# A nanobody against a bacterial transcriptional regulator

The target is a bacterial transcriptional regulator, or possibly one domain of it, and the binder is a nanobody.

Target sequence: MTDAELFRALGNDRRLQILAWLKDPTAHFPPQRDGDLIEDGVCGQLIAEKLGINASTLSEHMRVLQGCGLVIAKRIKQWTFYRRNGERLQALASIVGGI

Starting nanobody: QVQLQESGGGLVQAGGSLRLSCAGSGRTSSIYATAWFRQAPGKEREFVSSISKENGRMVYRDSVKGRFTIARDNAANAVYLQMNSLKPEDTAVYYCAASLRYYSYDYWGQGTQVTVSS

Here is the predicted structure of the unmutated complex.
Amino acid sequence: MTDAELFRALGNDRRLQILAWLKDPTAHFPPQRDGDLIEDGVCGQLIAEKLGINASTLSEHMRVLQGCGLVIAKRIKQWTFYRRNGERLQALASIVGGI
Amino acid sequence: QVQLQESGGGLVQAGGSLRLSCAGSGRTSSIYATAWFRQAPGKEREFVSSISKENGRMVYRDSVKGRFTIARDNAANAVYLQMNSLKPEDTAVYYCAASLRYYSYDYWGQGTQVTVSS
Repeated sequence: MTDAELFRALGNDRRLQILAWLKDPTAHFPPQRDGDLIEDGVCGQLIAEKLGINASTLSEHMRVLQGCGLVIAKRIKQWTFYRRNGERLQALASIVGGI
Repeated sequence: QVQLQESGGGLVQAGGSLRLSCAGSGRTSSIYATAWFRQAPGKEREFVSSISKENGRMVYRDSVKGRFTIARDNAANAVYLQMNSLKPEDTAVYYCAASLRYYSYDYWGQGTQVTVSS
């Protein structure tokens, strides 16, 4: 993964919004039917609904974020849950500071 | 349309207790979850606790676990926040919020002040 690819992944308002919600999911999402908001993350369908986008558009955003290691996906039943990768985001802050 | 009214705030000594109430009116049968948030002066509003009407699942902010208890009273159409072992850092305006959809909190009360003196 190059630094340029990582910065391109962050160069999207929707992806930045997703990361902001995943930083503190209980502040933005009510309790889920399946999966714990903190332990498992937020169901992708709920993220798509909150953004007002369809499932395929959300999947593309999450593929980009997951490919850079910024989110971690977990499957529970038929649903995919996403949580923020704090270690990766801390590493990103060092990358930005070193430019 | 849902209206929320908080009550039970006040001034209390550190180590004391308060019980906040969130009374709902309007189309309260549509409420999926109710939550408490708080906002201290100069700080962002932060999550405190939530309870799902659907399955009773309760969530707490780490700093209040073991001290605060959220409960739902279906007969009174109310949600309560029992706050024990209060600390000065718990001083804030406490807001009740209701969610009608699985992805947002849609309705908010006007808030009730909680002040914890040392």

The site centres on a target loop running from F29 to D36, which includes two consecutive prolines, P30 and P31, and the charged R33. Helical residues flank it: T26, A27 and H28 in one stretch, and L46, E49 and K50 in another. Numbering is sequential along each chain and follows no antibody scheme. All structures and outcomes here come from computation, not measurement.

At the start, the binder's CDR1 and CDR2 meet target P31, Q32 and R33, while its framework residues F37 and F47 rest against the T26–A27 stretch. CDR3 reaches from the target's loop to its L46–K50 helix. Each trial mutates the template, meaning the best design so far, and is compared with it.

## Around the target's P30–R33 loop

Trial 1 makes N55Q in CDR2, and predicted binding is better than the template's. Binder N55 has no consistent contact, whereas Q55 packs against target R33. The extra methylene plausibly gives the amide the reach it needs. Binder R57 and V59 also settle against target P31, while binder E54 stops packing on target R33. N55Q is carried forward.

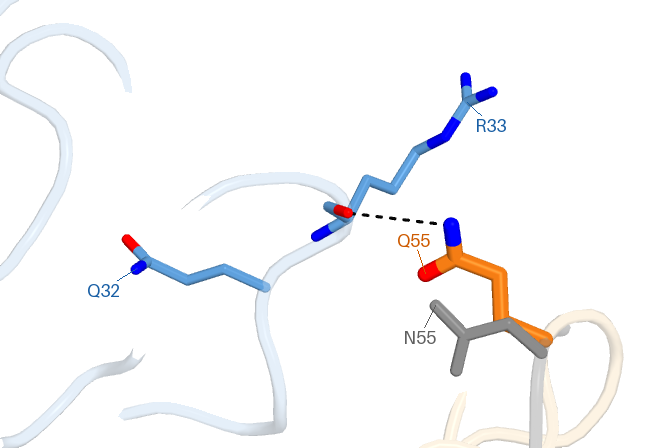
N55Q beside target Q32 and R33, with the old side chain gray, the new one orange and target residues blue. Each close-up shows one of several predicted models, with close polar atoms joined by dashes; only those that persist from model to model count as bonds in the text.

In trial 2, with Y32D/Y105E in place, binding is predicted to be much weaker. Binder Y32, in CDR1, lies against target P30 and hydrogen-bonds to the backbone of target P31. Binder Y105, in CDR3, covers target F29 and P30. The variant has no reliably modelled pose. Aromatic rings stack well on proline, and carboxylates probably substitute poorly, although the trial cannot apportion the loss. The template stays.

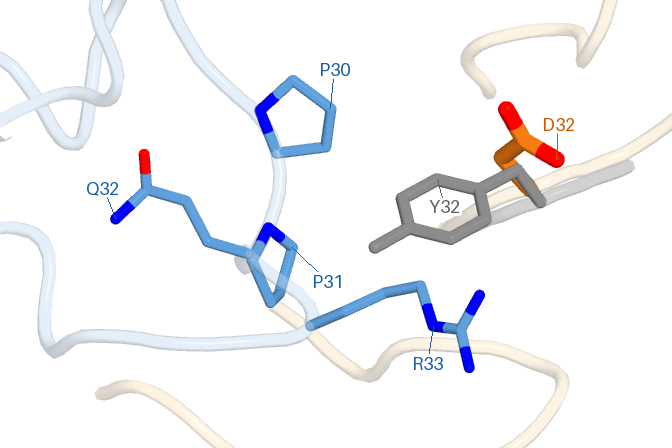
Y32D laid onto the earlier pose, near target P30, P31, Q32 and R33.

Trial 3 tests S99P/Y105N in CDR3, and the predicted fit is far looser than the template's. Both original residues contact target P30, and the variant cannot be placed with confidence. Proline may distort the CDR3 backbone, while asparagine offers little of tyrosine's flat surface. Neither mutation is kept.

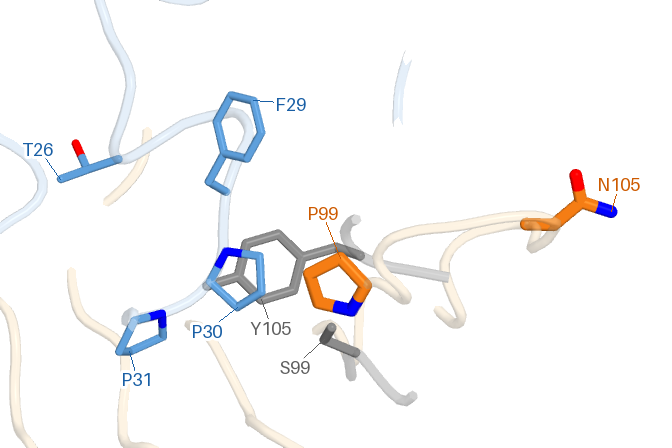
S99P/Y105N laid onto the earlier pose, near target T26, F29, P30 and P31.

The S50R/Y103M variant of trial 4 looks like a much worse binder in the prediction. Binder S50, in CDR2, sits against target P31. Binder Y103, in CDR3, packs against target F29, L46, E49 and K50, and makes a backbone hydrogen bond to that lysine. No dependable pose emerges after mutation. Arginine may be too large for its place, methionine may fill the tyrosine's place badly, or both. The pair is dropped.

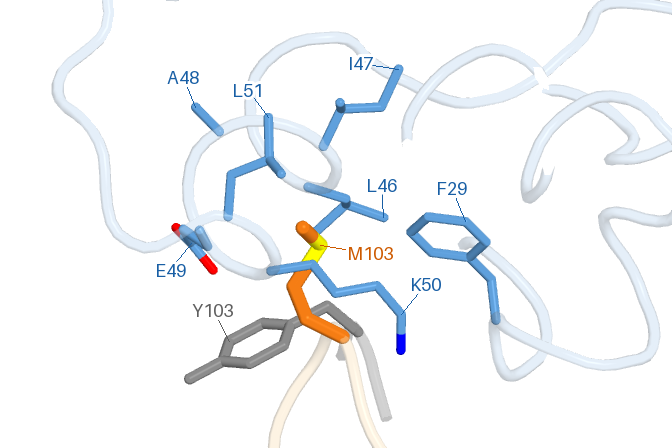
Y103M laid onto the earlier pose, with target F29 and the L46–L51 stretch.

Trial 5 introduces S52I/L100V, and the computed affinity improves. In CDR2, I52 keeps serine's contact with target P31 but offers a larger nonpolar surface, a natural partner for a proline ring. Position 100 in CDR3 makes no lasting contact as either residue.

Elsewhere, binder Y32 gains packing on target R33, and binder A33 on target P31. Binder F47, Q55 and R57 lose packing on target A27, R33 and P31, respectively. I52 is the likelier contributor, though it is not tested alone. Both mutations join the template.

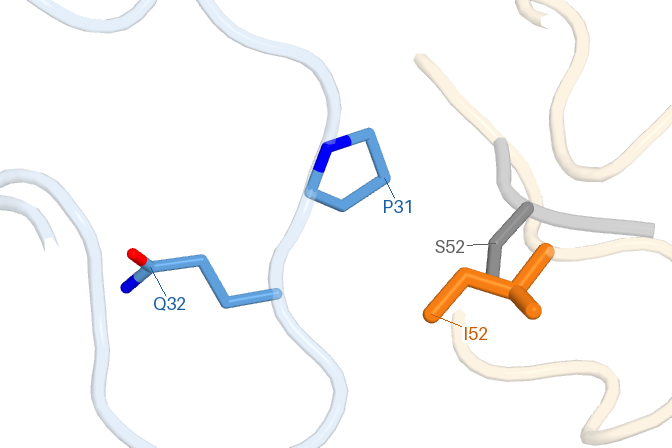
S52I beside target P31 and Q32.

Trial 6 makes S50G/Y102R, and predicted binding is better than the template's. Binder G50 only grazes target P31, where serine packed. In CDR3, Y102 by now just brushes target P30 and L46, and its replacement puts a positive charge near target R33, which is normally unfavorable.

These contacts do not explain the gain, but nearby changes may. Binder I52 now reaches target R33, and binder V59 packs on target P31 as binder A33 eases away from it. Removing the serine side chain perhaps lets the loop seat differently. Both mutations are carried forward.

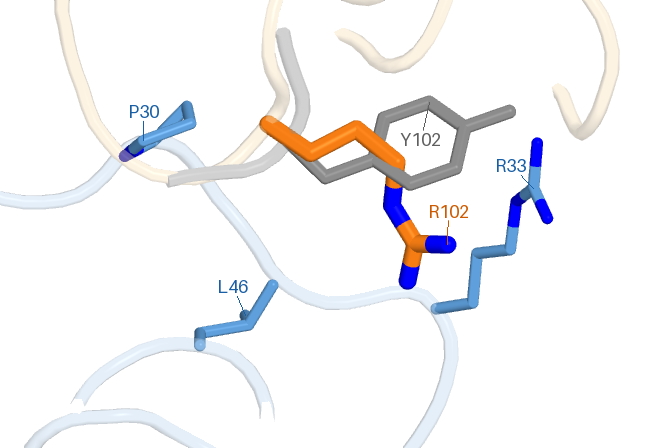
Y102R with target P30, R33 and L46.

## The side chains facing target P30

In trial 7, with S99A in place, predicted binding is about the same as the template's. Alanine packs against target P30 just as serine does, suggesting that this contact needs no hydroxyl. The template retains S99.

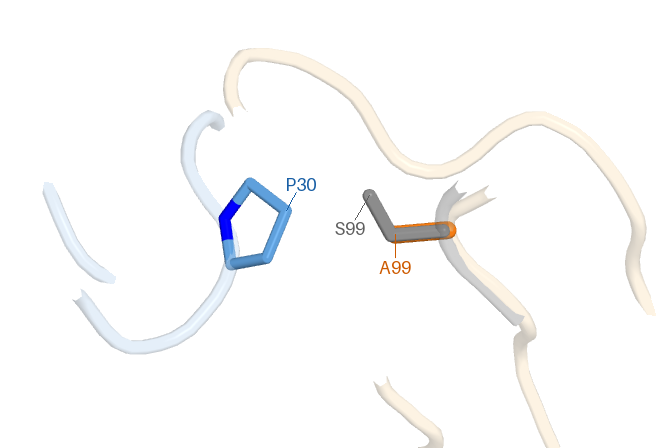
S99A beside target P30.

Trial 8 tests Y32L/Y105K, and the complex is predicted to be far looser. In the template, binder Y32 packs on target P30 and R33 and hydrogen-bonds to the P31 backbone, while binder Y105 covers target F29 and P30. The variant yields no trustworthy pose. Leucine is nonpolar but has neither ring nor hydroxyl, and lysine brings charge to a nonpolar patch. The pair is set aside.

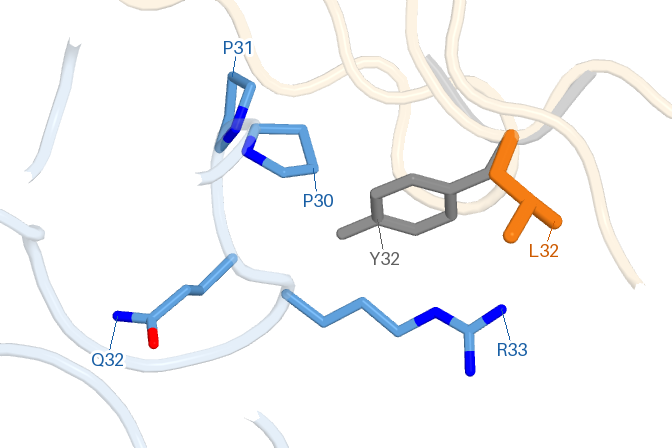
Y32L laid onto the earlier pose, near target P30, P31, Q32 and R33.

The Y105I variant of trial 9 looks like a much worse binder by computation. The tyrosine's packing on target F29 and P30 gives way to an uncertain pose. Because this is a single mutation, it shows that changing position 105 is enough to cause a large predicted loss. Hydrophobicity alone seems insufficient, and the ring's shape and reach probably matter. Y105 stays.

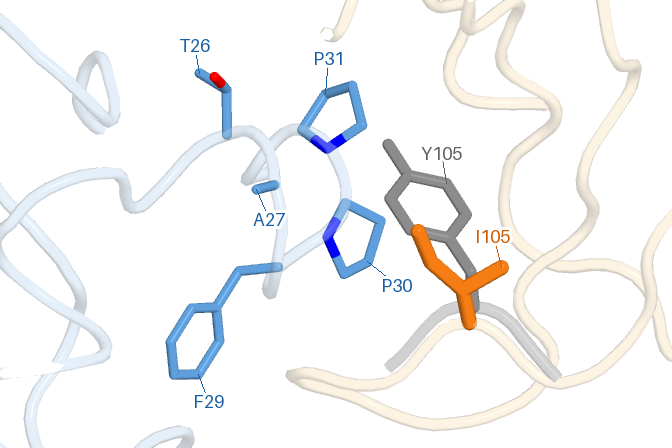
Y105I laid onto the earlier pose, near target T26, A27, F29, P30 and P31.

## CDR1 and the CDR3 contact with the target helix

Trial 10 introduces A33V/Y103K, and the computed affinity is severely compromised. In CDR1, V33 packs against target P30 and P31, which alanine only skims. Binder K103, however, retains just target E49, losing the tyrosine's contacts with F29, L46 and K50, including the backbone hydrogen bond. The pose shifts, and binder I52 leaves target R33. A slender lysine probably cannot replace the broad ring, though valine may also push on the loop. Neither is kept.

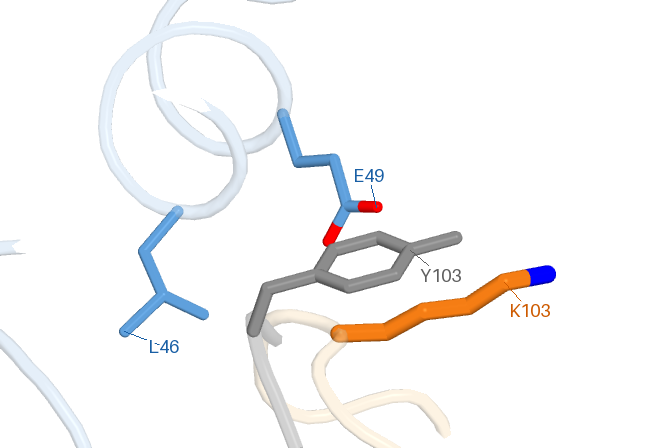
Y103K with target L46 and E49, the old binder laid onto the new pose.

Trial 11 makes Y32N/A33S in CDR1, and predicted binding is worse than the template's. Binder N32 holds none of the tyrosine's contacts with target P30, P31 and R33. Binder S33 touches the target prolines as lightly as alanine does, and binder I52 loses target R33. The contacts point to position 32, where asparagine seems too short to span the loop. The template is unchanged.

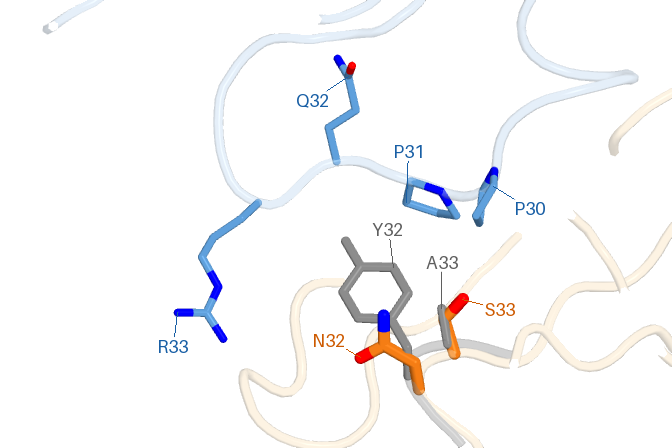
Y32N/A33S beside target P30, P31, Q32 and R33.

In trial 12, with R102I/Y103R in place, binding is predicted to be much weaker. Binder I102 removes the like-charge pairing with target R33 and packs on target L46, both seemingly helpful changes. Binder R103 preserves packing on target E49 and K50 and the backbone hydrogen bond, but loses target F29 and L46. This suggests that the hydrogen bond cannot stand in for the tyrosine's nonpolar packing. The pair is dropped.

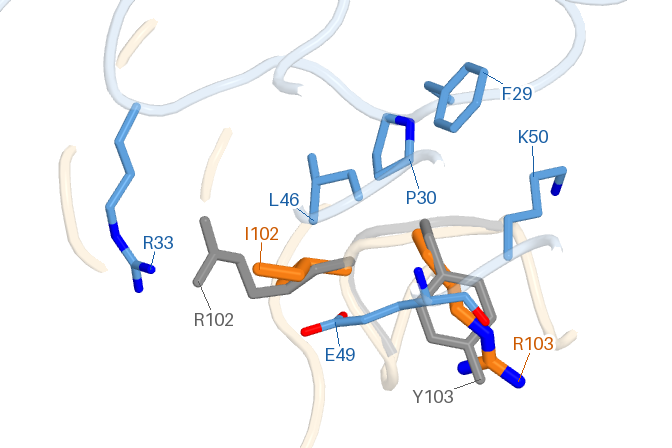
R102I/Y103R with target F29, P30, R33, L46, E49 and K50.

Trial 13 tests Y32E/Y103M, and the predicted fit is far looser than the template's. Binder E32 retains only target R33, and the pose shifts. Binder M103 now lies against target Q32, C43, L46, W79 and F81, with a backbone hydrogen bond to Q45. The binder's framework phenylalanines move onto the target prolines, while binder F47 leaves target T26 and binder S99 leaves target P30. The new contacts seem to reflect a displaced binder making a poorer match. The template stays.

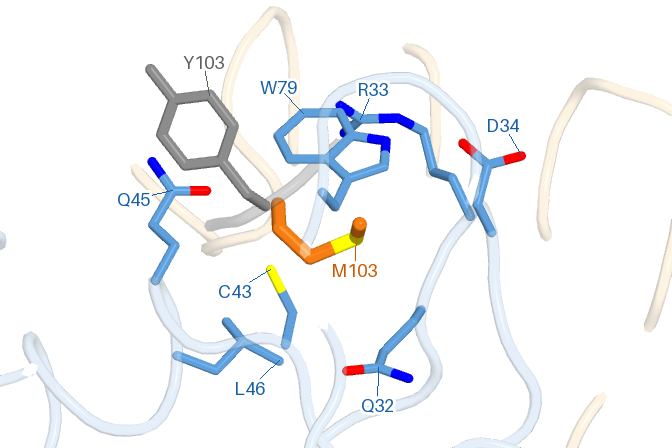
Y103M with target Q32, C43, Q45, L46 and W79, the old binder laid onto the new pose.

## The CDR3 rim and the CDR2 face

The S104V variant of trial 14 looks neither better nor worse in the prediction. Serine and valine both make only glancing contact with target H28, P30 and K50. This CDR3 position appears peripheral, so a little extra nonpolar surface earns nothing. S104 is retained.

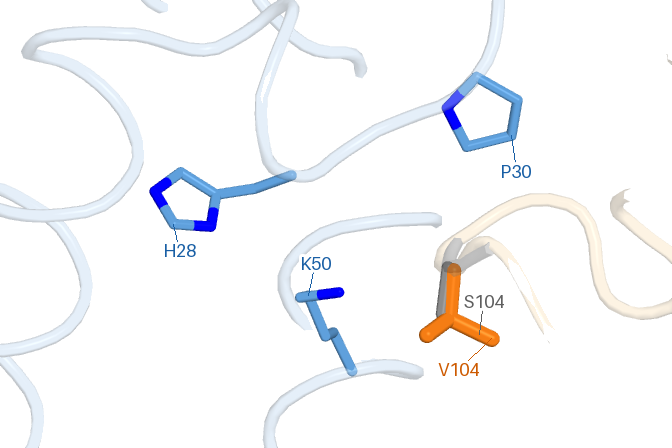
S104V near target H28, P30 and K50.

Trial 15 introduces S99F/S104Y, and the computed affinity falls sharply. Two rings replace small side chains, one against target P30 and one at the rim, and no credible pose results. Crowding is a reasonable inference, especially at position 99, which already meets the proline with serine or alanine. Neither mutation is isolated, and neither is kept.

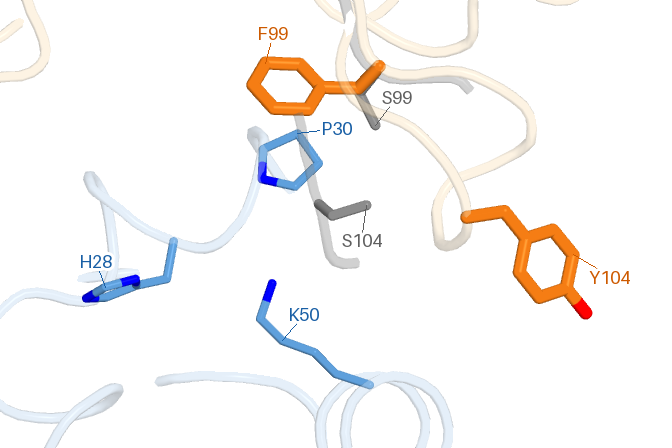
S99F/S104Y laid onto the earlier pose, near target H28, P30 and K50.

Trial 16 makes I52S/Q55N, restoring two starting residues, and predicted binding is worse than the template's. Binder I52 packs on target P31 and R33, whereas serine scarcely reaches P31. Binder Q55 in this template packs on target R33 and hydrogen-bonds to its backbone, whereas asparagine only brushes target Q32 and R33. The result agrees with trials 1 and 5, and the longer side chains stay.

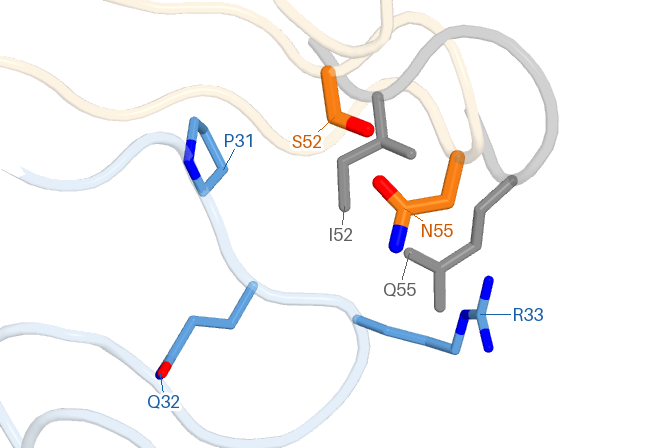
I52S/Q55N beside target P31, Q32 and R33.

In trial 17, with R102G/S104D in place, predicted binding is about the same. Binder G102 removes the positive charge near target R33 and lightly touches target P30 and L46. Binder D104 forms a salt bridge with target K50, but binder Y103 loses its packing on target F29. Gains and losses may cancel, or a salt bridge at the rim may simply be worth little. The template is unchanged.

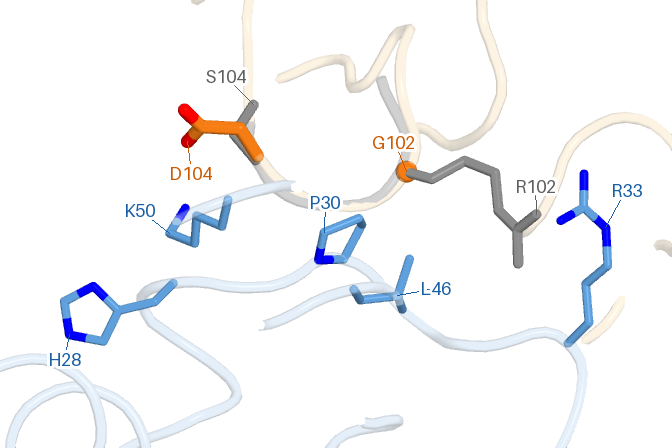
R102G/S104D with target H28, P30, R33, L46 and K50.

Trial 18 tests I52Y/S104L, and the complex is predicted to be far looser. Binder Y52 keeps target P31 and R33 and adds Q32, while binder L104 is as marginal as serine. Binder A33 gains target P31, and binder R102 is no longer close to target R33. These contacts do not account for the loss, though the larger ring might strain the fit. The pair is not kept.

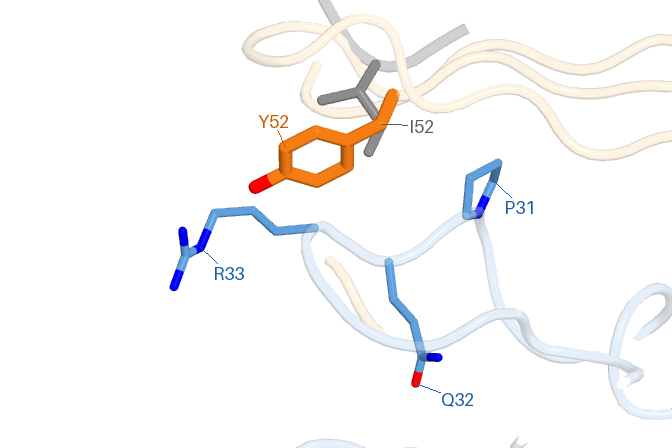
I52Y beside target P31, Q32 and R33.

## What the target wants from a binder

The best design is the template established in trial 6, carrying S50G/S52I/N55Q/L100V/Y102R. It is predicted to bind far better than the starting nanobody, with a confidently modelled interface.

Final nanobody: QVQLQESGGGLVQAGGSLRLSCAGSGRTSSIYATAWFRQAPGKEREFVSGIIKEQGRMVYRDSVKGRFTIARDNAANAVYLQMNSLKPEDTAVYYCAASVRRYSYDYWGQGTQVTVSS

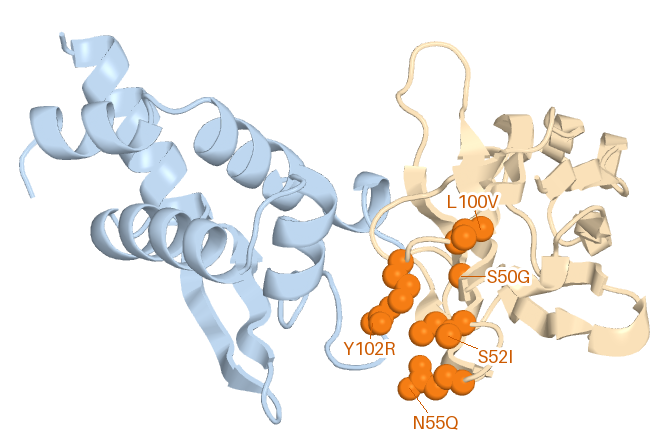
The final complex, with the target pale blue, the binder pale orange and the side chains that differ from the start as orange spheres.

The predictions favor keeping the binder's tyrosines: Y32 across target P30, P31 and R33, Y105 over target F29 and P30, and Y103 between target F29 and the L46–K50 helix. Every variant replacing one of them fares worse, although only Y105 is tested alone.

In CDR2, they favor a medium-sized nonpolar residue such as isoleucine at position 52, against target P31 and R33, and glutamine at position 55 to reach target R33. Small residues appear to suit binder positions 50 and 99. Binder positions 102 and 104 tolerate some variation, and nothing shows that R102's charge is itself useful.

The predictions argue against trading the tyrosines for charged, short polar or aliphatic side chains, and they suggest caution with bulky residues at binder positions 50, 52 and 99. Above all, they favor a close fit around the target's proline pair, which an added contact or salt bridge does not necessarily improve.